Q: This site mixes exposed hydrophobic side chains with charged ones, so a binder has to cover greasy surface while accommodating the charges beside it. The target is an AraC effector-binding domain-containing protein from Gammaproteobacteria, possibly just one domain of it.

Target sequence: MEVVEVKGFEIQGLILRTRNEIEMNPETANIPKHVEYVDSNLVIDYQSGARAYSVYCNYESDVNGYFDVLMGSNEVSSSNIELSSVSVVSGSYLKFESEGEFPTAVIAAWQSVWSYFGSPNCAHERAYTTDFEQYDSATKVSVYIALK

Starting minibinder, 73 residues: RRYRVKARIRRLDENRSIVYVWAEDERGEPVGLALFYRRRRGDEVLRKAFLALLDKDDEELIRLLLRELEKYM

Here is the predicted structure of the unmutated complex.
Amino acid sequence: MEVVEVKGFEIQGLILRTRNEIEMNPETANIPKHVEYVDSNLVIDYQSGARAYSVYCNYESDVNGYFDVLMGSNEVSSSNIELSSVSVVSGSYLKFESEGEFPTAVIAAWQSVWSYFGSPNCAHERAYTTDFEQYDSATKVSVYIALK
Amino acid sequence: RRYRVKARIRRLDENRSIVYVWAEDERGEPVGLALFYRRRRGDEVLRKAFLALLDKDDEELIRLLLRELEKYM
């Protein structure tokens, strides 16, 4: 993991408002449908250098309150429906990289996030402004956690 | 801790599927869910993952969910 300075940028995509309690229950989880919805309605041209993103924002409180998740791209090639836009806030972020086969690599990145911020040795505080997943390739993901 | 781990596969069409695996405690209450969406388009395979947990420090729960999810990769 590494502290990095991020210059703000825009992501276009589709927004879902949810919370952890809703998503851990198979009878109420909305993210599975949202992933299908995004994939059915957005086209991303990865060969142009565009990347997929998930942006977590508009936190009501912390990880256990309501938040928005926007799934989209820094450059959407086409879309069947009107998109939303979210600005990734400029600032300091803690970057957690993971490489390997998905979903294992994605889950490992988030496990590293939770392990670090849950440890007594944590030297940073989360800002809860914008946090994001950047899909660097088919086998590499970077999770950026905003710092106070 | 005793968790009951369950899985559901939804084949959306010949190229798309969603796998989700969840765990329940001994009382049948949900305590975590892992999602894996896979779509093939020619040589390109899109994969998306998500994980929601009651207790994010529960490493055993994460391992159980991931192990079950990997059976469907």

How should I read the effect of each change to the binder?

A: As a comparison with the current lead, the best design so far. All structures and outcomes here are predicted rather than measured, and real binding may differ.

Q: What comes of L to P at position 51 with I to V at position 62?

A: Predicted affinity is lower. Position 51 trades target I107 and W114 for V106 and W110, and position 62 loses target W114. Proline may distort the strand, but either change could be responsible.

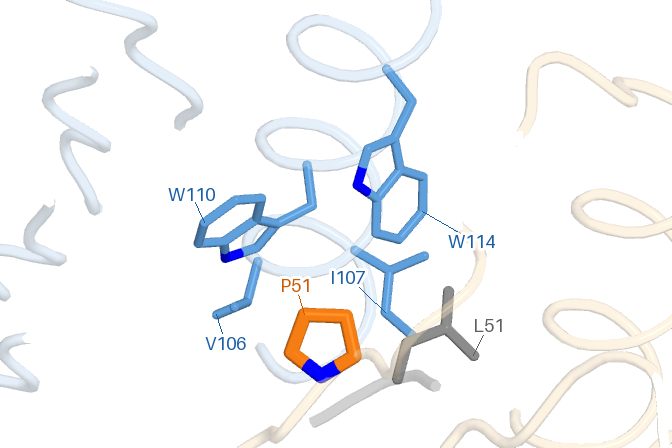
L to P at position 51 near target V106, I107, W110 and W114, with the old side chain gray, the new orange and target residues blue. Each close-up shows one of several predicted models, with close polar atoms joined by dashes; some don't hold up in repeat predictions, and the text doesn't count them.

Q: And L to A at position 53?

A: Predicted affinity holds steady, so the start remains the current lead. Alanine gives up target W114 but keeps the hydrogen bond to target N20, a backbone interaction.

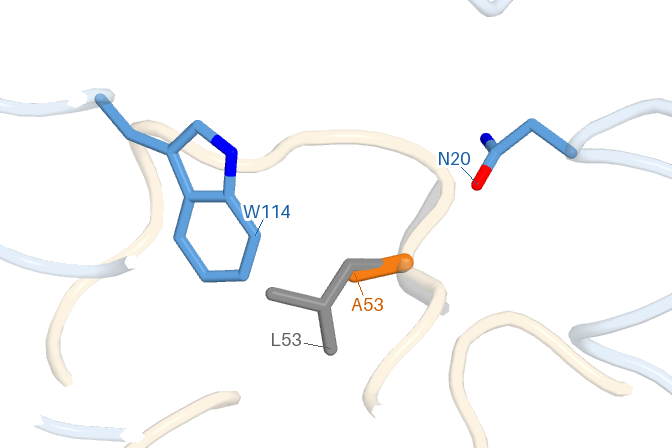
L to A at position 53, beside target N20 and W114.

Q: What about R to L at position 16 with R to E at position 39?

A: The predicted effect is strongly negative. Binder R16 hydrogen-bonds to target S40, and binder R39 forms a salt bridge with target D39. Glutamate could repel that aspartate, but the variant cannot be placed reliably, so its contacts are unknown.

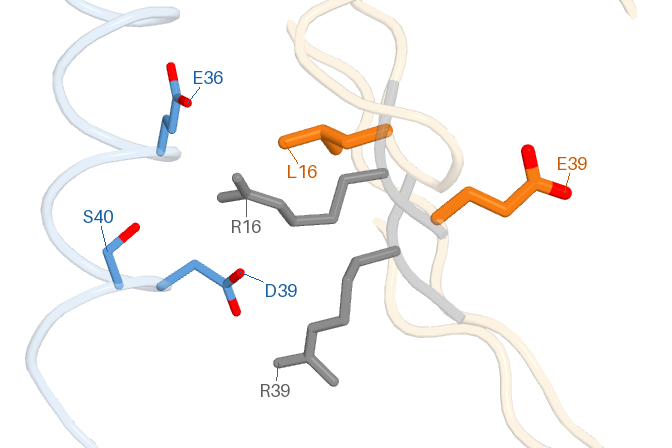
R to L at position 16 and R to E at position 39, near target E36, D39 and S40.

Q: L to I at position 33, with E to R at position 44?

A: Predicted affinity is lower. Position 33 still meets target M24 and P26, and position 44 has no stable contact either way. Binder R10 loses its salt bridge to target E36, but the local contacts offer no explanation.

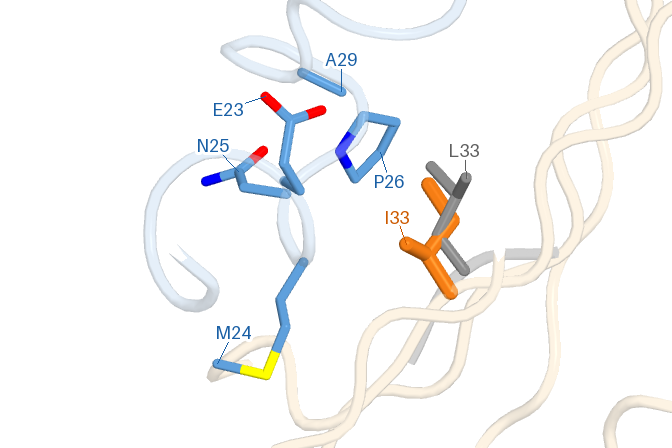
L to I at position 33, near target M24 and P26.

Q: What does L to K at position 54 do?

A: Its predicted effect is positive, and it enters the current lead. Both residues rest against target M24. Lysine may suit a partly exposed loop, though the contacts leave the reason unclear.

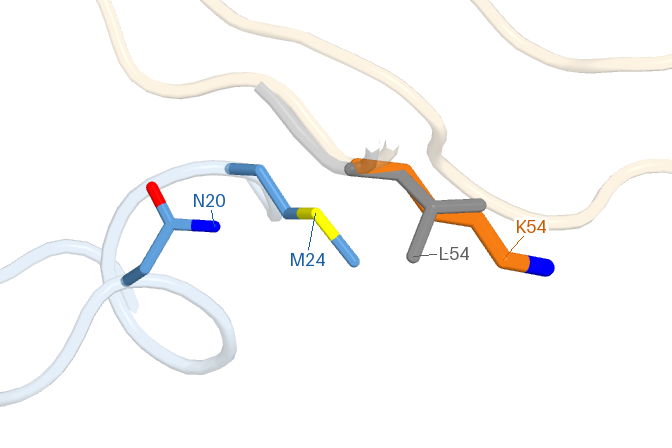
L to K at position 54, beside target N20 and M24.

Q: Next, Y to H at position 20 with A to F at position 49?

A: This pair lowers predicted affinity. Position 20 keeps target P32, while phenylalanine adds target I107 to P103 and V106. Contacts elsewhere disappear, perhaps because the ring crowds the interface, but neither change is tested alone.

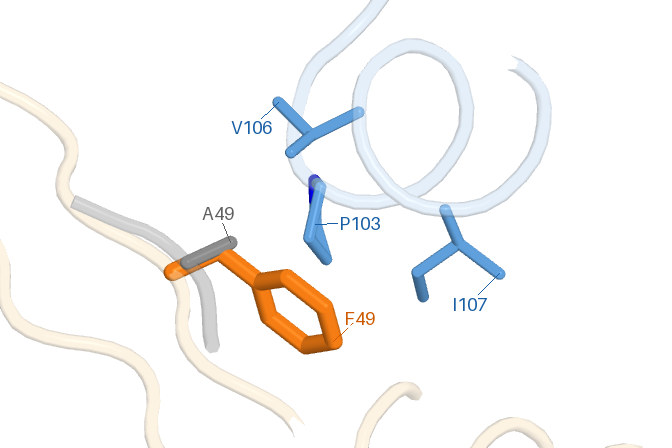
A to F at position 49, near target P103, V106 and I107.

Q: How about R to I at position 47 with D to Q at position 57?

A: Predicted affinity is higher, and both carry forward. Position 47 exchanges a hydrogen bond to target Y46 for nonpolar packing against target F102 and P103. Loop position 57, previously without a stable partner, hydrogen-bonds to the backbone of target W114. Either could supply the gain.

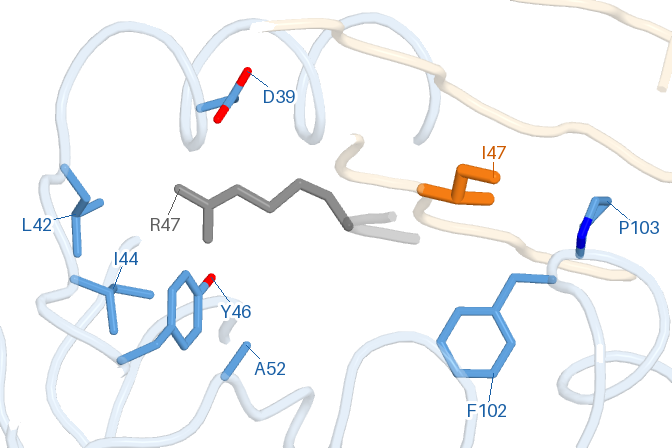
R to I at position 47, near target Y46, F102 and P103.

Q: R to F at position 16, plus K to G at position 48?

A: The predicted effect is neutral, so neither is kept. Phenylalanine replaces the hydrogen bond to target S40 with packing along target V35, E36 and D39, while glycine lets go of target V35. Gains and losses may cancel.

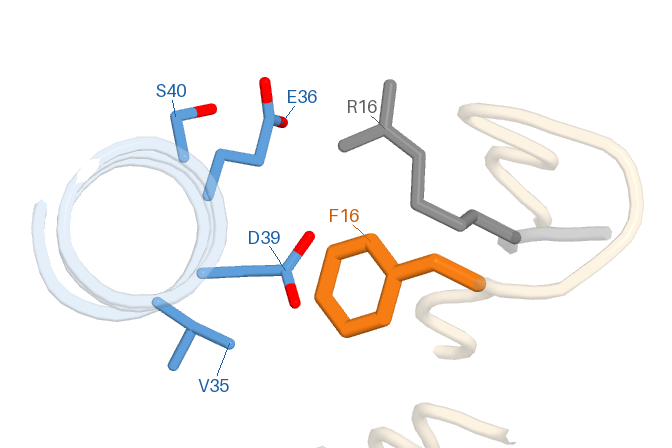
R to F at position 16, near target V35, E36, D39 and S40.

Q: What happens with L to S at position 46?

A: Predicted affinity hardly moves, and leucine stays. Serine loses the contact with target D39, suggesting that leucine against this charged residue contributes little.

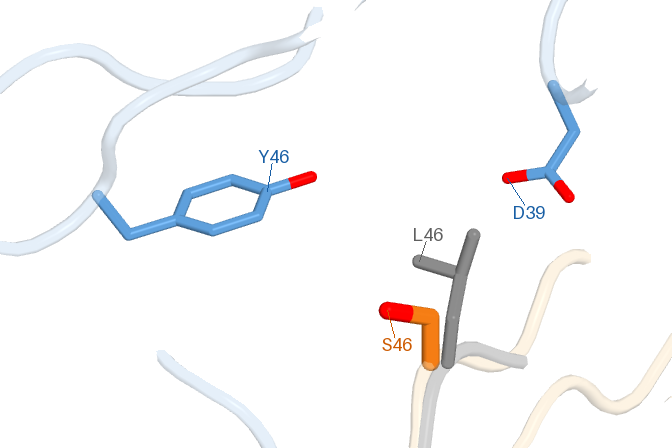
L to S at position 46, near target D39 and Y46.

Q: And the round pairing Y to H at position 37 with L to I at position 51?

A: It leaves predicted affinity about level, so the current lead stands. Histidine preserves the hydrogen bond to target D39 but loses target E36. Isoleucine reaches target I107 as well as W114.

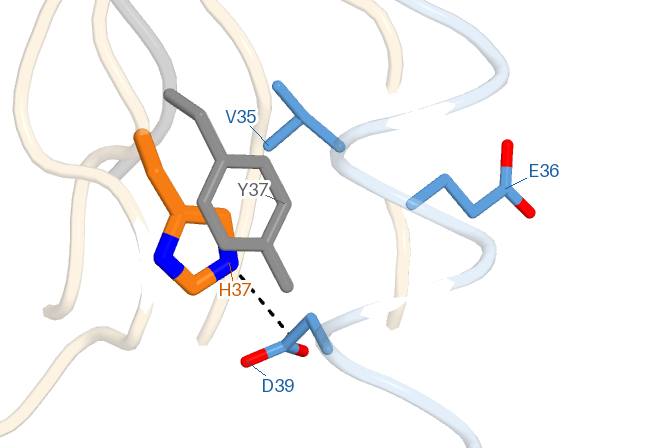
Y to H at position 37, beside target V35, E36 and D39.

Q: G to M at position 32?

A: The predicted effect is negative. Either residue only grazes target M24, so the contacts explain little. This strand position may lack room for a side chain.

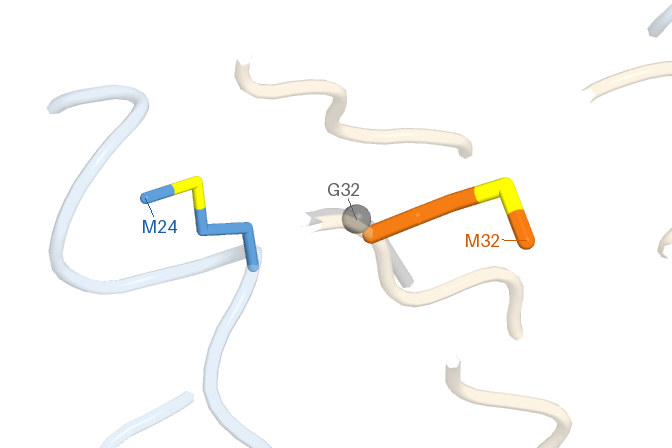
G to M at position 32, near target M24.

Q: What about R to E at position 10, again with L to I at position 51?

A: Predicted affinity is higher, and both join the current lead. The charge reversal moves position 10's salt bridge from target E36 to target K33, and binder R16 now pairs with target E36. Isoleucine again adds target I107. Its earlier pairing is neutral, which hints that the rearranged charges matter, without isolating them.

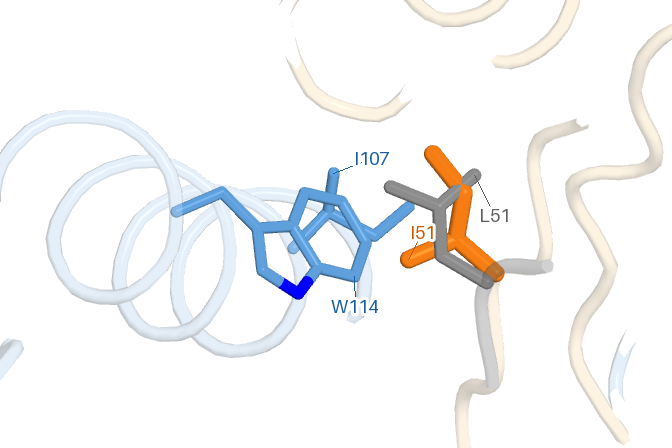
L to I at position 51, beside target I107 and W114.

Q: R to M at position 8?

A: There is no clear predicted effect, and arginine stays. It only brushes target P26 in the current lead, and methionine finds no stable partner, so little seems at stake.

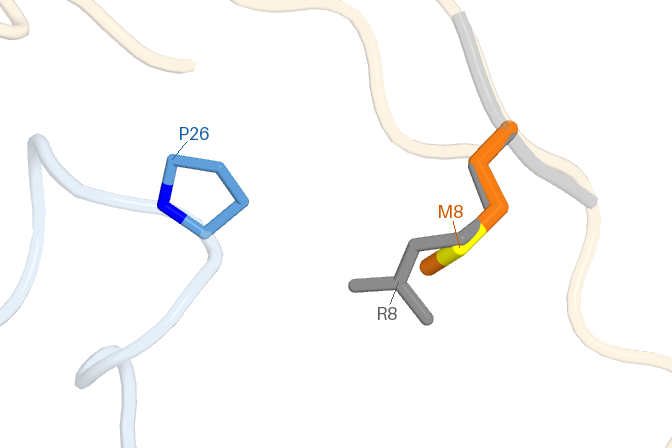
R to M at position 8, near target P26.

Q: G to F at position 32?

A: Predicted affinity is much lower. Like glycine, the ring scarcely reaches target M24. Elsewhere, binder K56 loses its hydrogen bond to target N20, and binder L69 leaves target P103. Together with the methionine result, this suggests that bulk here disturbs the binder's fold or seating.

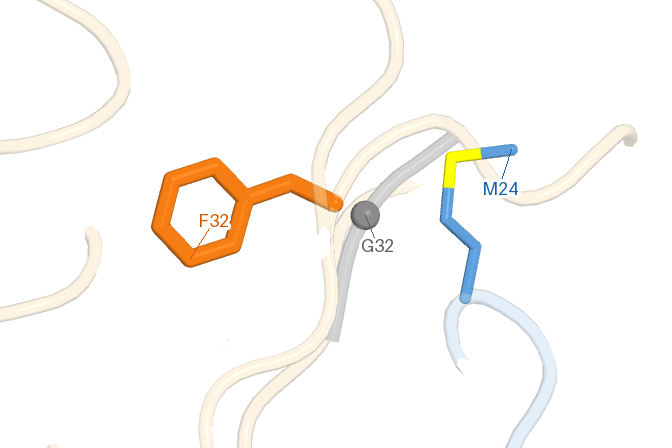
G to F at position 32, near target M24.

Q: How do L to V at position 53 and K to Q at position 56 fare?

A: Their predicted effect is negligible, and neither is kept. Valine retains leucine's contacts with target N20 and W114. Glutamine gives up target N20 and V63 but adds a hydrogen bond to target W114, possibly an even trade.

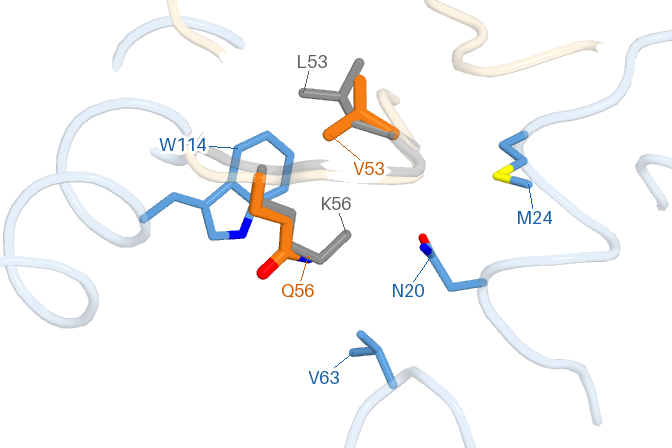
L to V at position 53 and K to Q at position 56, near target N20, V63 and W114.

Q: L to E at position 35, with I to M at position 51?

A: Predicted affinity is similar, leaving the current lead in place. Glutamate still lies against target P32, and methionine, also hydrophobic, covers target I107 and W114 as isoleucine does.

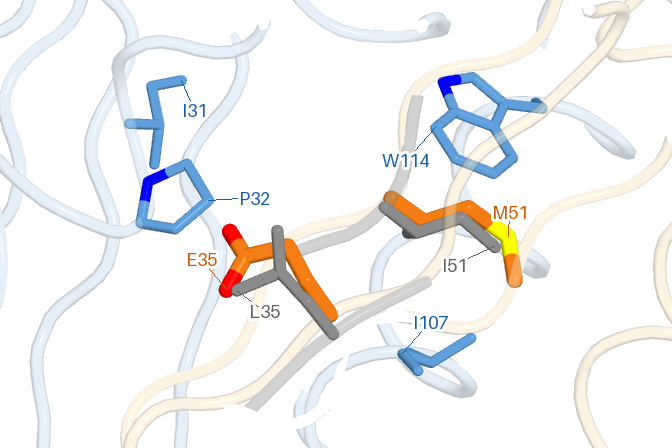
L to E at position 35 and I to M at position 51, near target P32, I107 and W114.

Q: K to V at position 54?

A: The predicted effect is neutral, so lysine stays. Valine also meets target M24. Binder E10 loses its salt bridge to target K33, which cautions against giving that pair much credit.

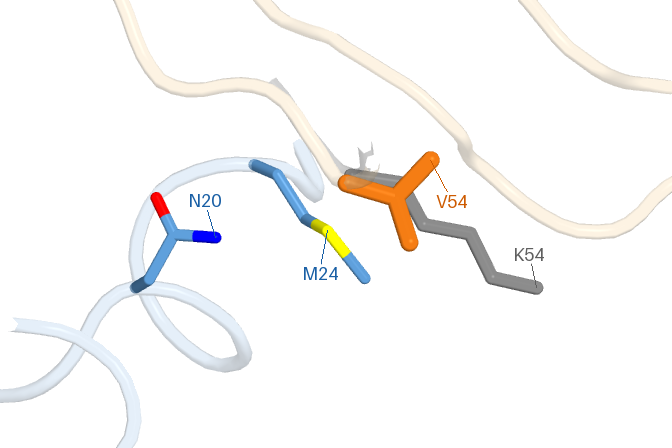
K to V at position 54, beside target N20 and M24.

Q: And K to A at position 48 with A to S at position 52?

A: Predicted affinity is essentially unchanged, and neither carries forward. The shorter residue at 48 nearly loses target V35, while serine, still small, keeps target E23 and M24.

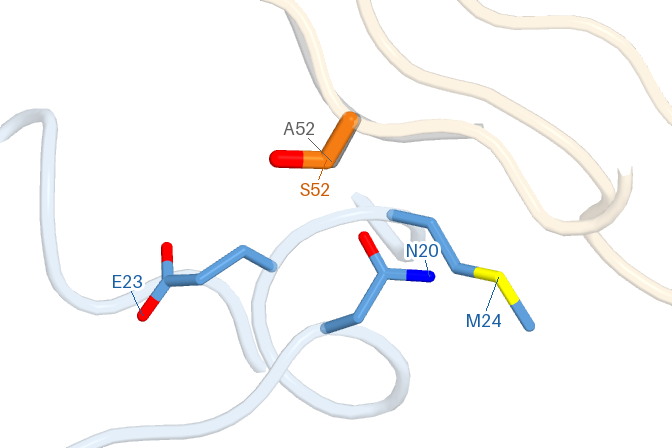
A to S at position 52, near target N20, E23 and M24.

Q: Which design ranks best overall?

A: The one carrying R to E at position 10, R to I at position 47, L to I at position 51, L to K at position 54 and D to Q at position 57. Its predicted affinity is much higher than the start's, and its interface is modelled with confidence.

Its sequence: RRYRVKARIERLDENRSIVYVWAEDERGEPVGLALFYRRRRGDEVLIKAFIALKDKQDEELIRLLLRELEKYM

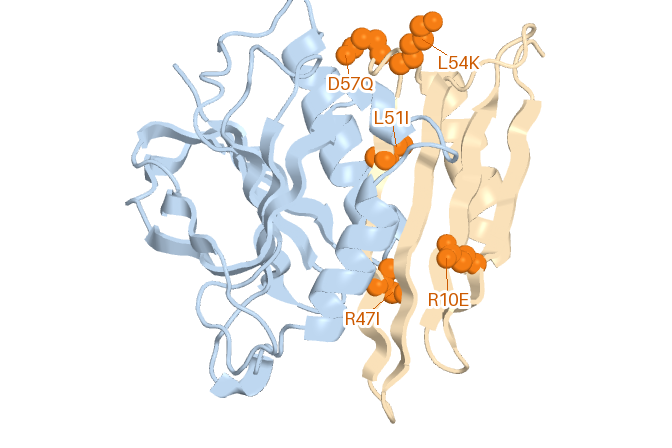
The whole final complex, with the target pale blue, the binder pale orange and side chains that differ from the start as orange spheres.

Q: So what does this target want from a binder?

A: The predictions favor a largely hydrophobic fourth strand, with binder I47 against target F102 and P103, and isoleucine or methionine at 51 against target I107 and W114. In the following loop, they favor lysine over leucine at 54, the only gain traced to a single change, with valine comparable to lysine. Glutamine at 57 offers a hydrogen bond to the target backbone.

At the polar edge, they favor complementary charges, with binder R16 and R39 facing target E36 and D39, and binder E10 near target K33. Position 16 also accepts phenylalanine in one pairing, and positions 8, 46, 48 and 53 tolerate the replacements tried.

They favor keeping glycine at 32 and avoiding bulk there. Proline at 51, phenylalanine at 49 and an acid at 39 also look unfavorable, though each is seen only alongside another change.